# Substitutions in a nanobody against a putative gamma-glutamylcyclotransferase

The target is a putative gamma-glutamylcyclotransferase from Actinomycetes: MSSSTSNLAATESGFSGRLGVLSSPPEPLFTYGTLMFPEVLQALLGRVPVSVEASVEGWRAVAIPDVSYPALVPGPGVARGRVLLDLRREDWPILDAYENTIYDLRPLDVTPTEHRAVAYVCPTSDGLTDVDWDRERFAAEELADFAPRCARWRELAFP

The starting nanobody, numbered sequentially along its chain: QVQLVESGGGLVQAGGSLRLSCAASGIIFSISHTGWYRQAPGKERELVAGIFFGSGIIYYADSVKGRFTISRDNAKNTVYLQMNSLKPEDTAVYYCAALSSSSNLEPYWGQGTQVTVSS

A model of the two together, with the target as the first chain:
Amino acid sequence: MSSSTSNLAATESGFSGRLGVLSSPPEPLFTYGTLMFPEVLQALLGRVPVSVEASVEGWRAVAIPDVSYPALVPGPGVARGRVLLDLRREDWPILDAYENTIYDLRPLDVTPTEHRAVAYVCPTSDGLTDVDWDRERFAAEELADFAPRCARWRELAFP
Amino acid sequence: QVQLVESGGGLVQAGGSLRLSCAASGIIFSISHTGWYRQAPGKERELVAGIFFGSGIIYYADSVKGRFTISRDNAKNTVYLQMNSLKPEDTAVYYCAALSSSSNLEPYWGQGTQVTVSS
């Protein structure tokens, strides 16, 4: 365990704050936005966790005005993404600090998995668009600049 | 926009104490953590102490553990760094920084406050 990782670990077997909703062991994380991309995961965690394709019915990943990442909100249809299967306890504080502070962490029933995963969801649609987030455009046009910014953020936040 | 204003620096003898303050104003809801960084002449800026608002985790650099204490006053939107048992090697410009979550990956920096510890 790296010295920077040990400085970030929770003090007890359970997590605190928003992470307090997690079971023991923690549920896998459903990703629908920037965390689907190996380049971002590598920048934040120093590795790429094992993942599988998944979806959630009754949710949408929508574009947010003036930013390059999406929000997950209730809505008609299916949100497609990936479930991260082998997250370590030390990964969670990093991912939680990375995720928007206004999001809730909630269990969702993902398909085709038999287990509930958790996801960071936006508790309100206020200030969001009604436009689906374009993951292919993000990958083609923004990811190359976005991933290095994640790495700088990571180094500043969790040396 | 977030504005950060540091205060509390100065000249102190070795073994003495100082308390730094970082007052934040503006749109502070997006901030995931606030930290104190320092930069000594000829060295790179380093994280000294930080508070992660979501998890509540507090970080200290090994060189300051047991001597420095970070705390915050939510009512005043202010983060403090209590620096005790100061050593000449603590001499640096101390910067407060606020880091946003994924909504803005670029940090907001204060202008810095000088701390000088004489032997």

All structures and binding effects here are computed, and none has been measured.

## Design 1: F52M + S55K + S102N

In the starting binder, our first template, CDR2's F52 rests against target A157 and F158, and S55 hydrogen-bonds to the backbone of target S16. CDR3's S102 packs and hydrogen-bonds with target Y98. The three substitutions together are a probable large impairment. No reliable binding pose emerges, and the damage cannot be pinned on any one change.

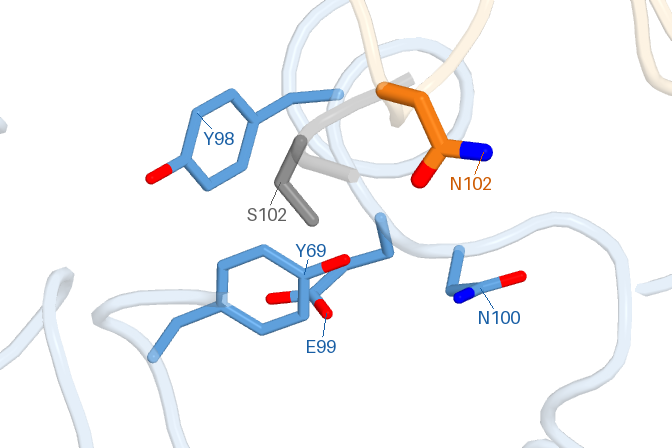
S102N overlaid on the template's pose near target Y69, Y98, E99 and N100, with the old side chain gray, the new one orange and target residues blue. These views use one predicted model apiece and draw its polar contacts as dashes; the description keeps to bonds found in a majority of the models.

## Design 2: E106P

CDR3's E106 only grazes target R149. Per the model, E106P probably impairs recognition severely, leaving no dependable pose. So light a contact hardly explains this, but proline's rigid backbone may distort the loop.

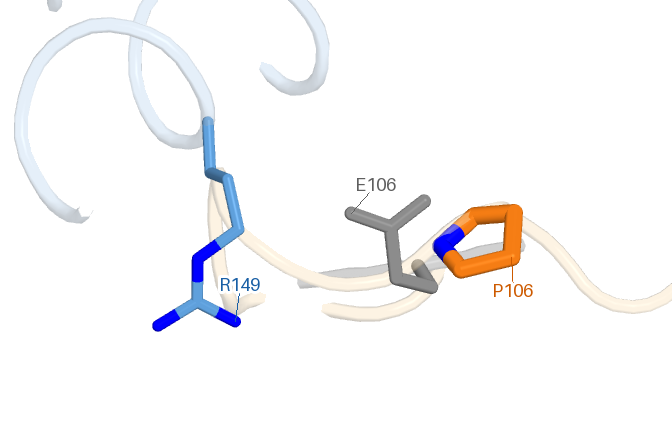
E106P overlaid on the template's pose, beside target R149.

## Design 3: Y59K

Y59, in CDR2, lies against target P159. Y59K is predicted to make binding much weaker, and the complex becomes uncertain. Aromatic rings stack well on proline, and a flexible, charged lysine is likely a poor replacement.

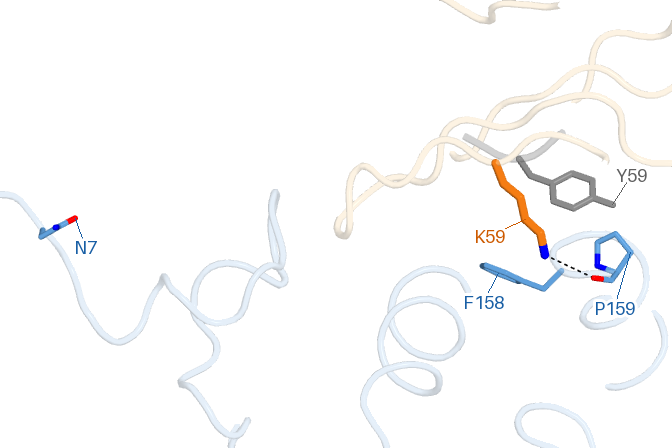
Y59K with target N7, F158 and P159.

## Design 4: S100K

CDR3's S100 forms a backbone hydrogen bond with target W153. With S100K, the binder is expected to hold the target far less firmly. The model finds no convincing pose, perhaps because a long, charged side chain disturbs this part of the loop.

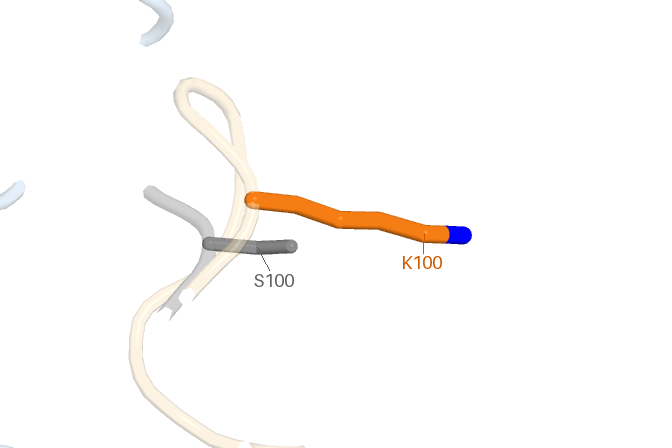
S100K overlaid on the template's pose, with no target residue close enough to draw.

## Design 5: S101G

CDR3's S101 brushes the target from A97 through T101. S101G is a probable improvement and becomes the template. The glycine lightly touches target A97, Y98 and W153, while binder S100 loses its bond to W153. The contacts do not explain the gain, though glycine may let the loop bend more comfortably.

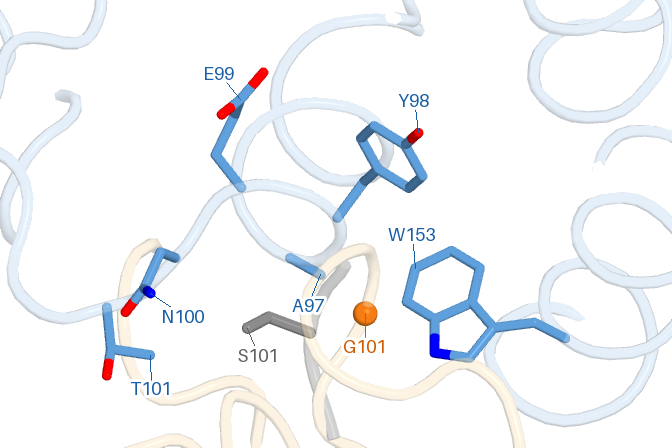
S101G with target A97 through T101 and W153.

## Design 6: S32Y + S103D + L105A

CDR1's S32 packs and hydrogen-bonds with target A97. In CDR3, S103 meets target Y69, and L105 nestles among target Y98, F146, R149, C150 and W153. Per the model, this set probably impairs recognition badly, with no trustworthy pose. Alanine would leave a largely hydrophobic pocket underfilled, although the other changes could also be responsible.

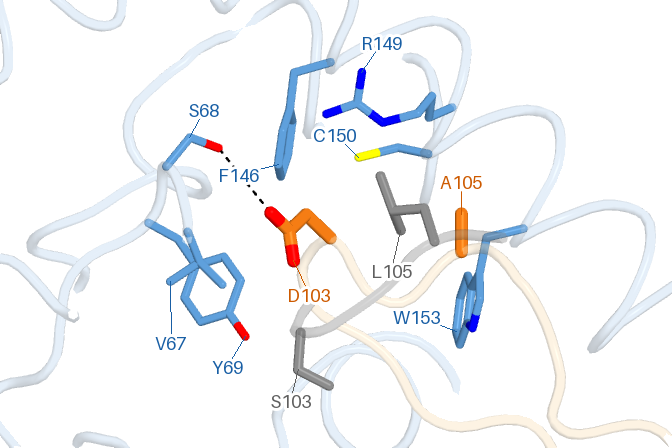
L105A and S103D with target residues including Y69, F146, R149, C150 and W153.

## Design 7: Y59P + S100N + S103L

Binder Y59 now only skims target P159, binder S100 skims target Y98 and W153, and binder S103 sits against target Y69. These substitutions make predicted binding much weaker, and the pose is unresolved. Proline might disrupt the strand leaving CDR2, but its effect is not isolated.

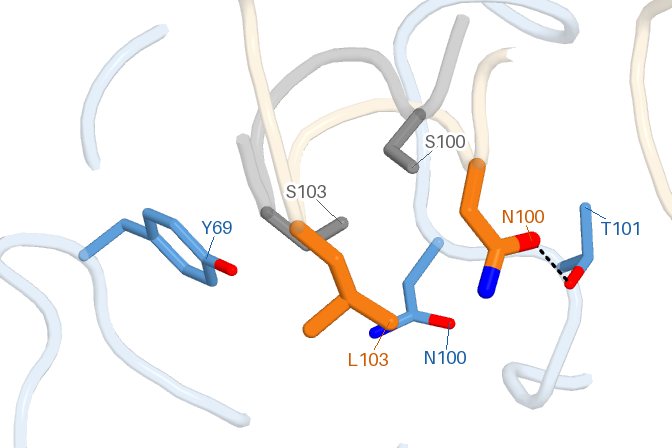
S103L and S100N with target Y69, N100 and T101.

## Design 8: G101A

The template's G101 makes faint contact with target A97, Y98 and W153. With G101A, the modelled binder holds the target less firmly. Alanine packs against target E99 and N100, while binder S102 shifts toward target Y69, losing its packing and one hydrogen bond with target Y98. Since serine also trails glycine, even a small side chain here seems to push the loop out of place.

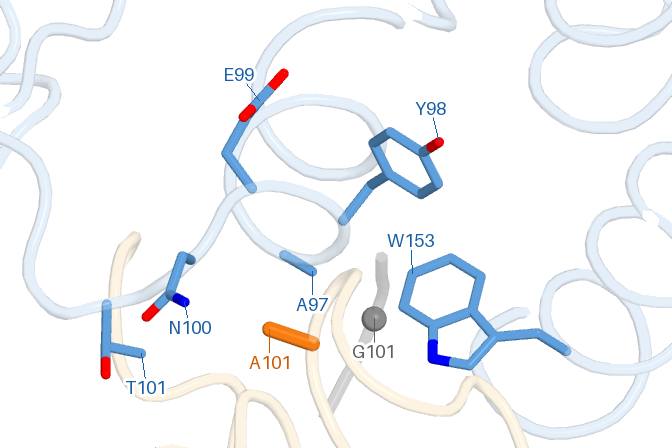
G101A with target A97 through T101 and W153.

## Design 9: S30N + F52Y + S102K

CDR1's S30 grazes target T101, binder F52 contacts target A97, A157 and F158, and binder S102 is bonded to target Y98. The combination is a probable improvement and takes over as the template.

Binder N30 makes a backbone hydrogen bond with target N100, and Y52 bonds to the backbone of target A157. Binder K102 keeps the backbone pairing with target Y98, packs against target Y69 and Y103, and forms a salt bridge with target E99. Lysine plausibly suits this patch because its carbon chain can lie along the rings while its charge meets the acid. Still, the three changes share the credit.

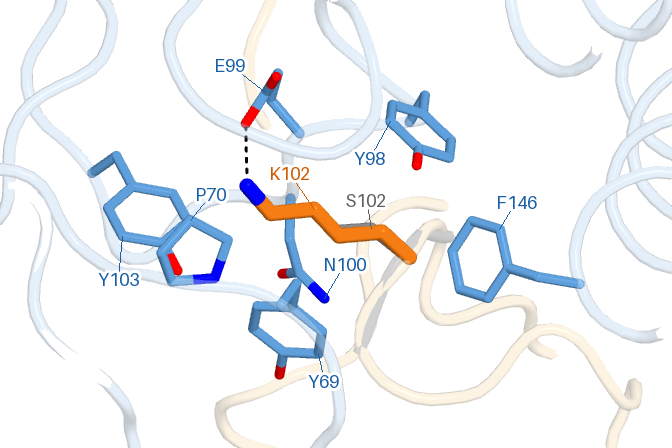
S102K with target residues including Y69, Y98, E99 and Y103.

## Design 10: S32R

Binder S32 bonds to the backbone of target A97 and packs against target A97 and N100. Per the model, S32R probably leaves recognition intact, and the template stays. Arginine gains a salt bridge with target D96 but approaches the positive target R18, and binder G54 loses its backbone bond to R18. The gains and losses may cancel.

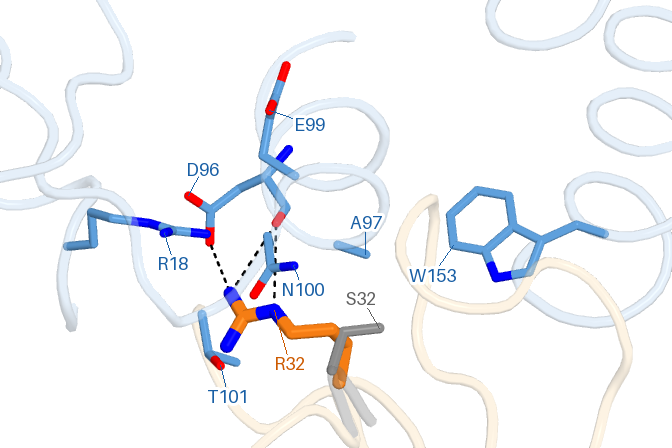
S32R with target residues including R18, D96, A97 and T101.

## Design 11: G54R

CDR2's G54 pairs backbone to backbone with target R18. G54R makes predicted binding stronger and is carried forward. The arginine keeps that pairing, packs against target R18 and T101, and hydrogen-bonds to the backbone of target T101 and Y103. These added contacts apparently outweigh the repulsion between two nearby arginines.

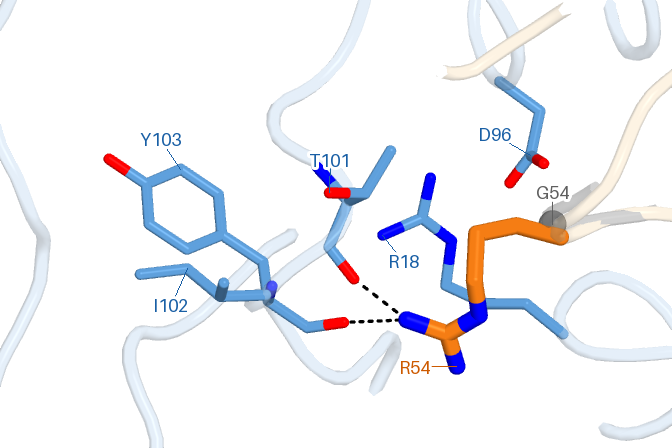
G54R with target R18, D96, T101, I102 and Y103.

## Design 12: H33R

CDR1's H33 rests on target A157. With H33R, the binder is predicted to grip less firmly. Arginine reaches the backbone of target L156, but binder L99 loses its packing with target W153, and binder L47 replaces Y59 against target P159. One hydrogen bond may not pay for placing a large, charged group on this nonpolar surface.

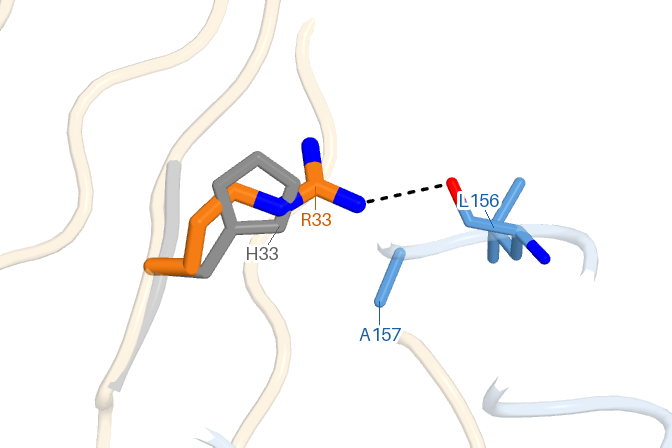
H33R with target L156 and A157.

## Design 13: H33W + R54Y + S55L

Binder H33 touches target A157, R54 engages target R18, T101 and Y103, and S55 contacts target S16 and L19. Replacing all three is a probable impairment. Binder W33 still meets target A157, and L55 adds packing with target P93, but Y54 retains only packing with target R18. Binder S32 also leaves target A97. Losing the arginine's hydrogen bonds is a plausible cause, though not an isolated one.

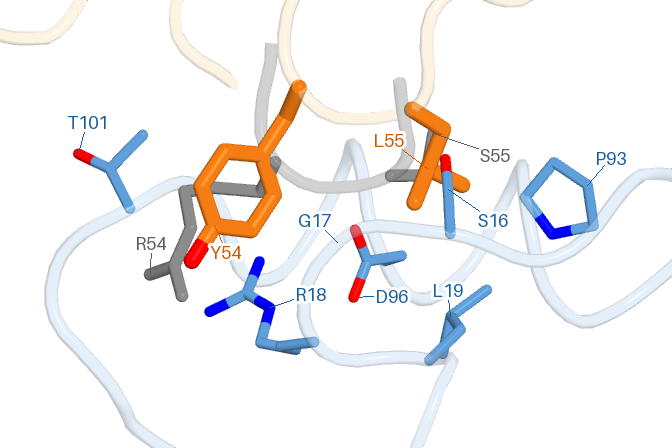
R54Y and S55L with target residues including S16, R18, L19, P93 and T101.

## Design 14: H33M + I57L + S100I

Binder H33 sits on target A157, CDR2's I57 sits on target P93, and binder S100 lightly touches target A97, Y98 and W153. Per the model, this trio probably enhances recognition, and it becomes the template.

Binder L57 keeps the P93 contact, M33 and I100 make only glancing contacts, and binder F29 gains packing with target I102. Such modest shifts do not clearly explain the gain or single out a substitution. Position 100 can evidently accept a larger side chain, so lysine's earlier problem may have been charge or length.

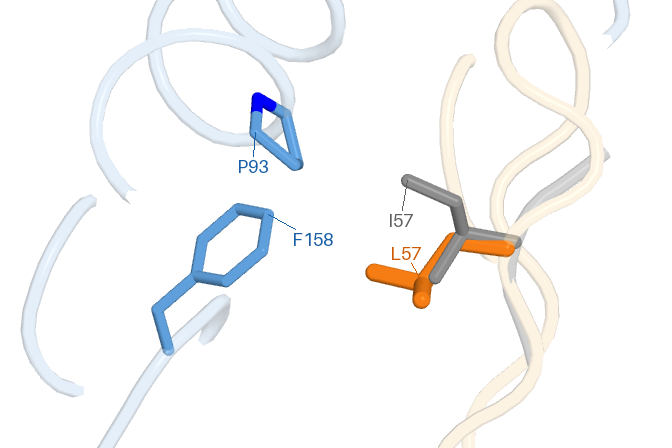
I57L with target P93 and F158.

## Design 15: L105F

Binder L105 occupies the pocket of target Y98, F146, R149, C150 and W153. L105F makes predicted binding no different, so leucine stays. Phenylalanine contacts the same residues, suggesting that either hydrophobic side chain fills the space adequately.

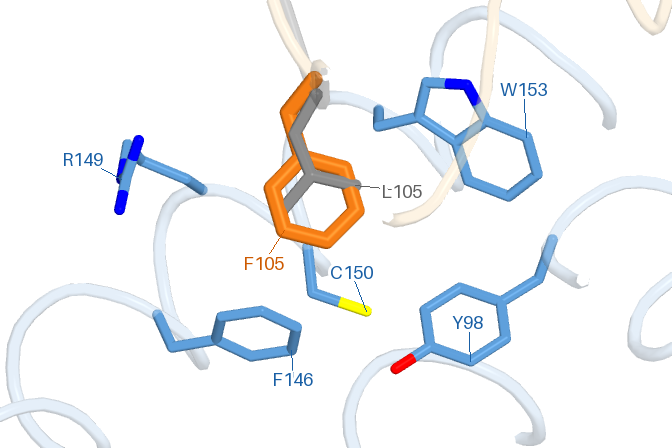
L105F with target Y98, F146, R149, C150 and W153.

## Design 16: I31G

CDR1's I31 makes only slight contact with target T101. With I31G, the binder is expected to hold the target less firmly. Glycine still grazes T101, but binder F29 loses its backbone bond to that residue and its packing with target I102. The isoleucine probably helps by holding CDR1 in shape.

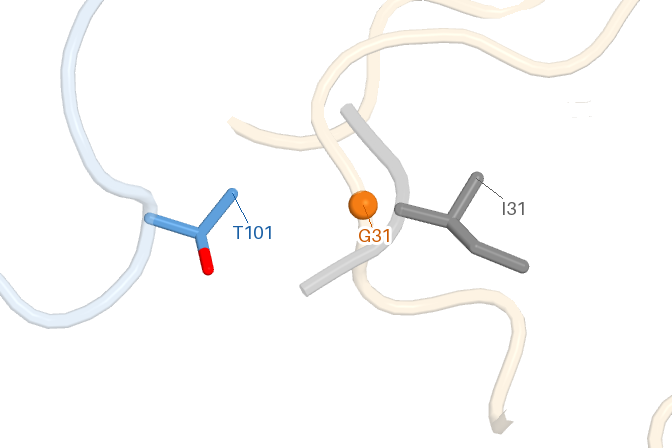
I31G beside target T101.

## Design 17: Y52F + K102Q + L105F

Binder Y52 bonds to target A157 and packs against target F158, K102 forms the salt bridge with target E99, and L105 fills its pocket. Changing all three is a probable wash, and the template is kept.

Binder F52 loses the hydrogen bond but packs against target A97 and F158, while F105 keeps the pocket contacts. Binder Q102 preserves the backbone pairing with target Y98 and hydrogen-bonds to target T34 and E99. Neither the tyrosine hydroxyl nor the salt bridge appears essential in this combination.

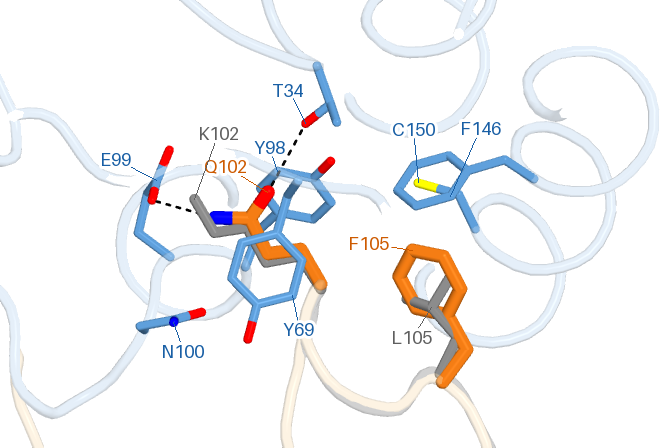
K102Q and L105F with target residues including T34, Y69, Y98, E99 and F146.

## What this target wants from a binder

The best overall is design 14, which carries S30N + H33M + F52Y + G54R + I57L + S100I + S101G + S102K. It is predicted to bind far better than the starting nanobody, with a confidently modelled interface.

Its sequence: QVQLVESGGGLVQAGGSLRLSCAASGIIFNISMTGWYRQAPGKERELVAGIYFRSGLIYYADSVKGRFTISRDNAKNTVYLQMNSLKPEDTAVYYCAALIGKSNLEPYWGQGTQVTVSS

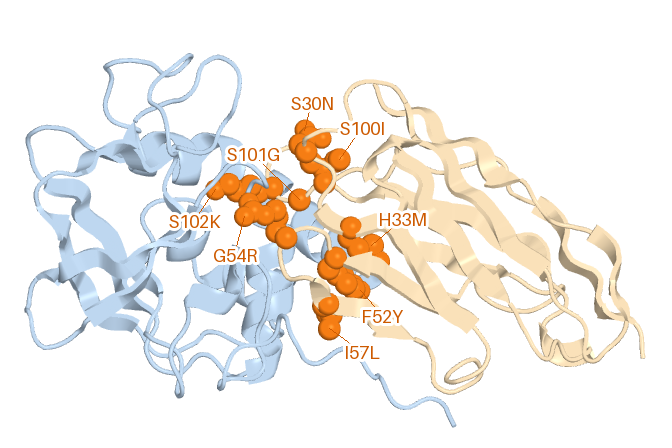
The final complex, with the target pale blue, the binder pale orange and side chains that differ from the start as orange spheres.

In CDR3, the predictions favor glycine at 101 and a long polar side chain, lysine or glutamine, at 102 to reach target E99 while the backbone pairs with target Y98. Position 105 suits leucine or phenylalanine in the pocket bounded by target Y98, F146 and W153.

In CDR2, they favor an aromatic ring at 52 against target F158, and arginine at 54 to bond with the backbone of target T101 and Y103. Binder L57 covers target P93, while binder Y37, L47, L99, P107 and W109 pack along target L156, A157 and P159.

The predictions argue against arginine at binder position 33, lysine at 59 or 100, proline at 106, glycine at 31, and serine or alanine at 101. Light contact does not make a position free to change: binder I31 and E106 hardly touch the target, yet both seem to support the loops that do.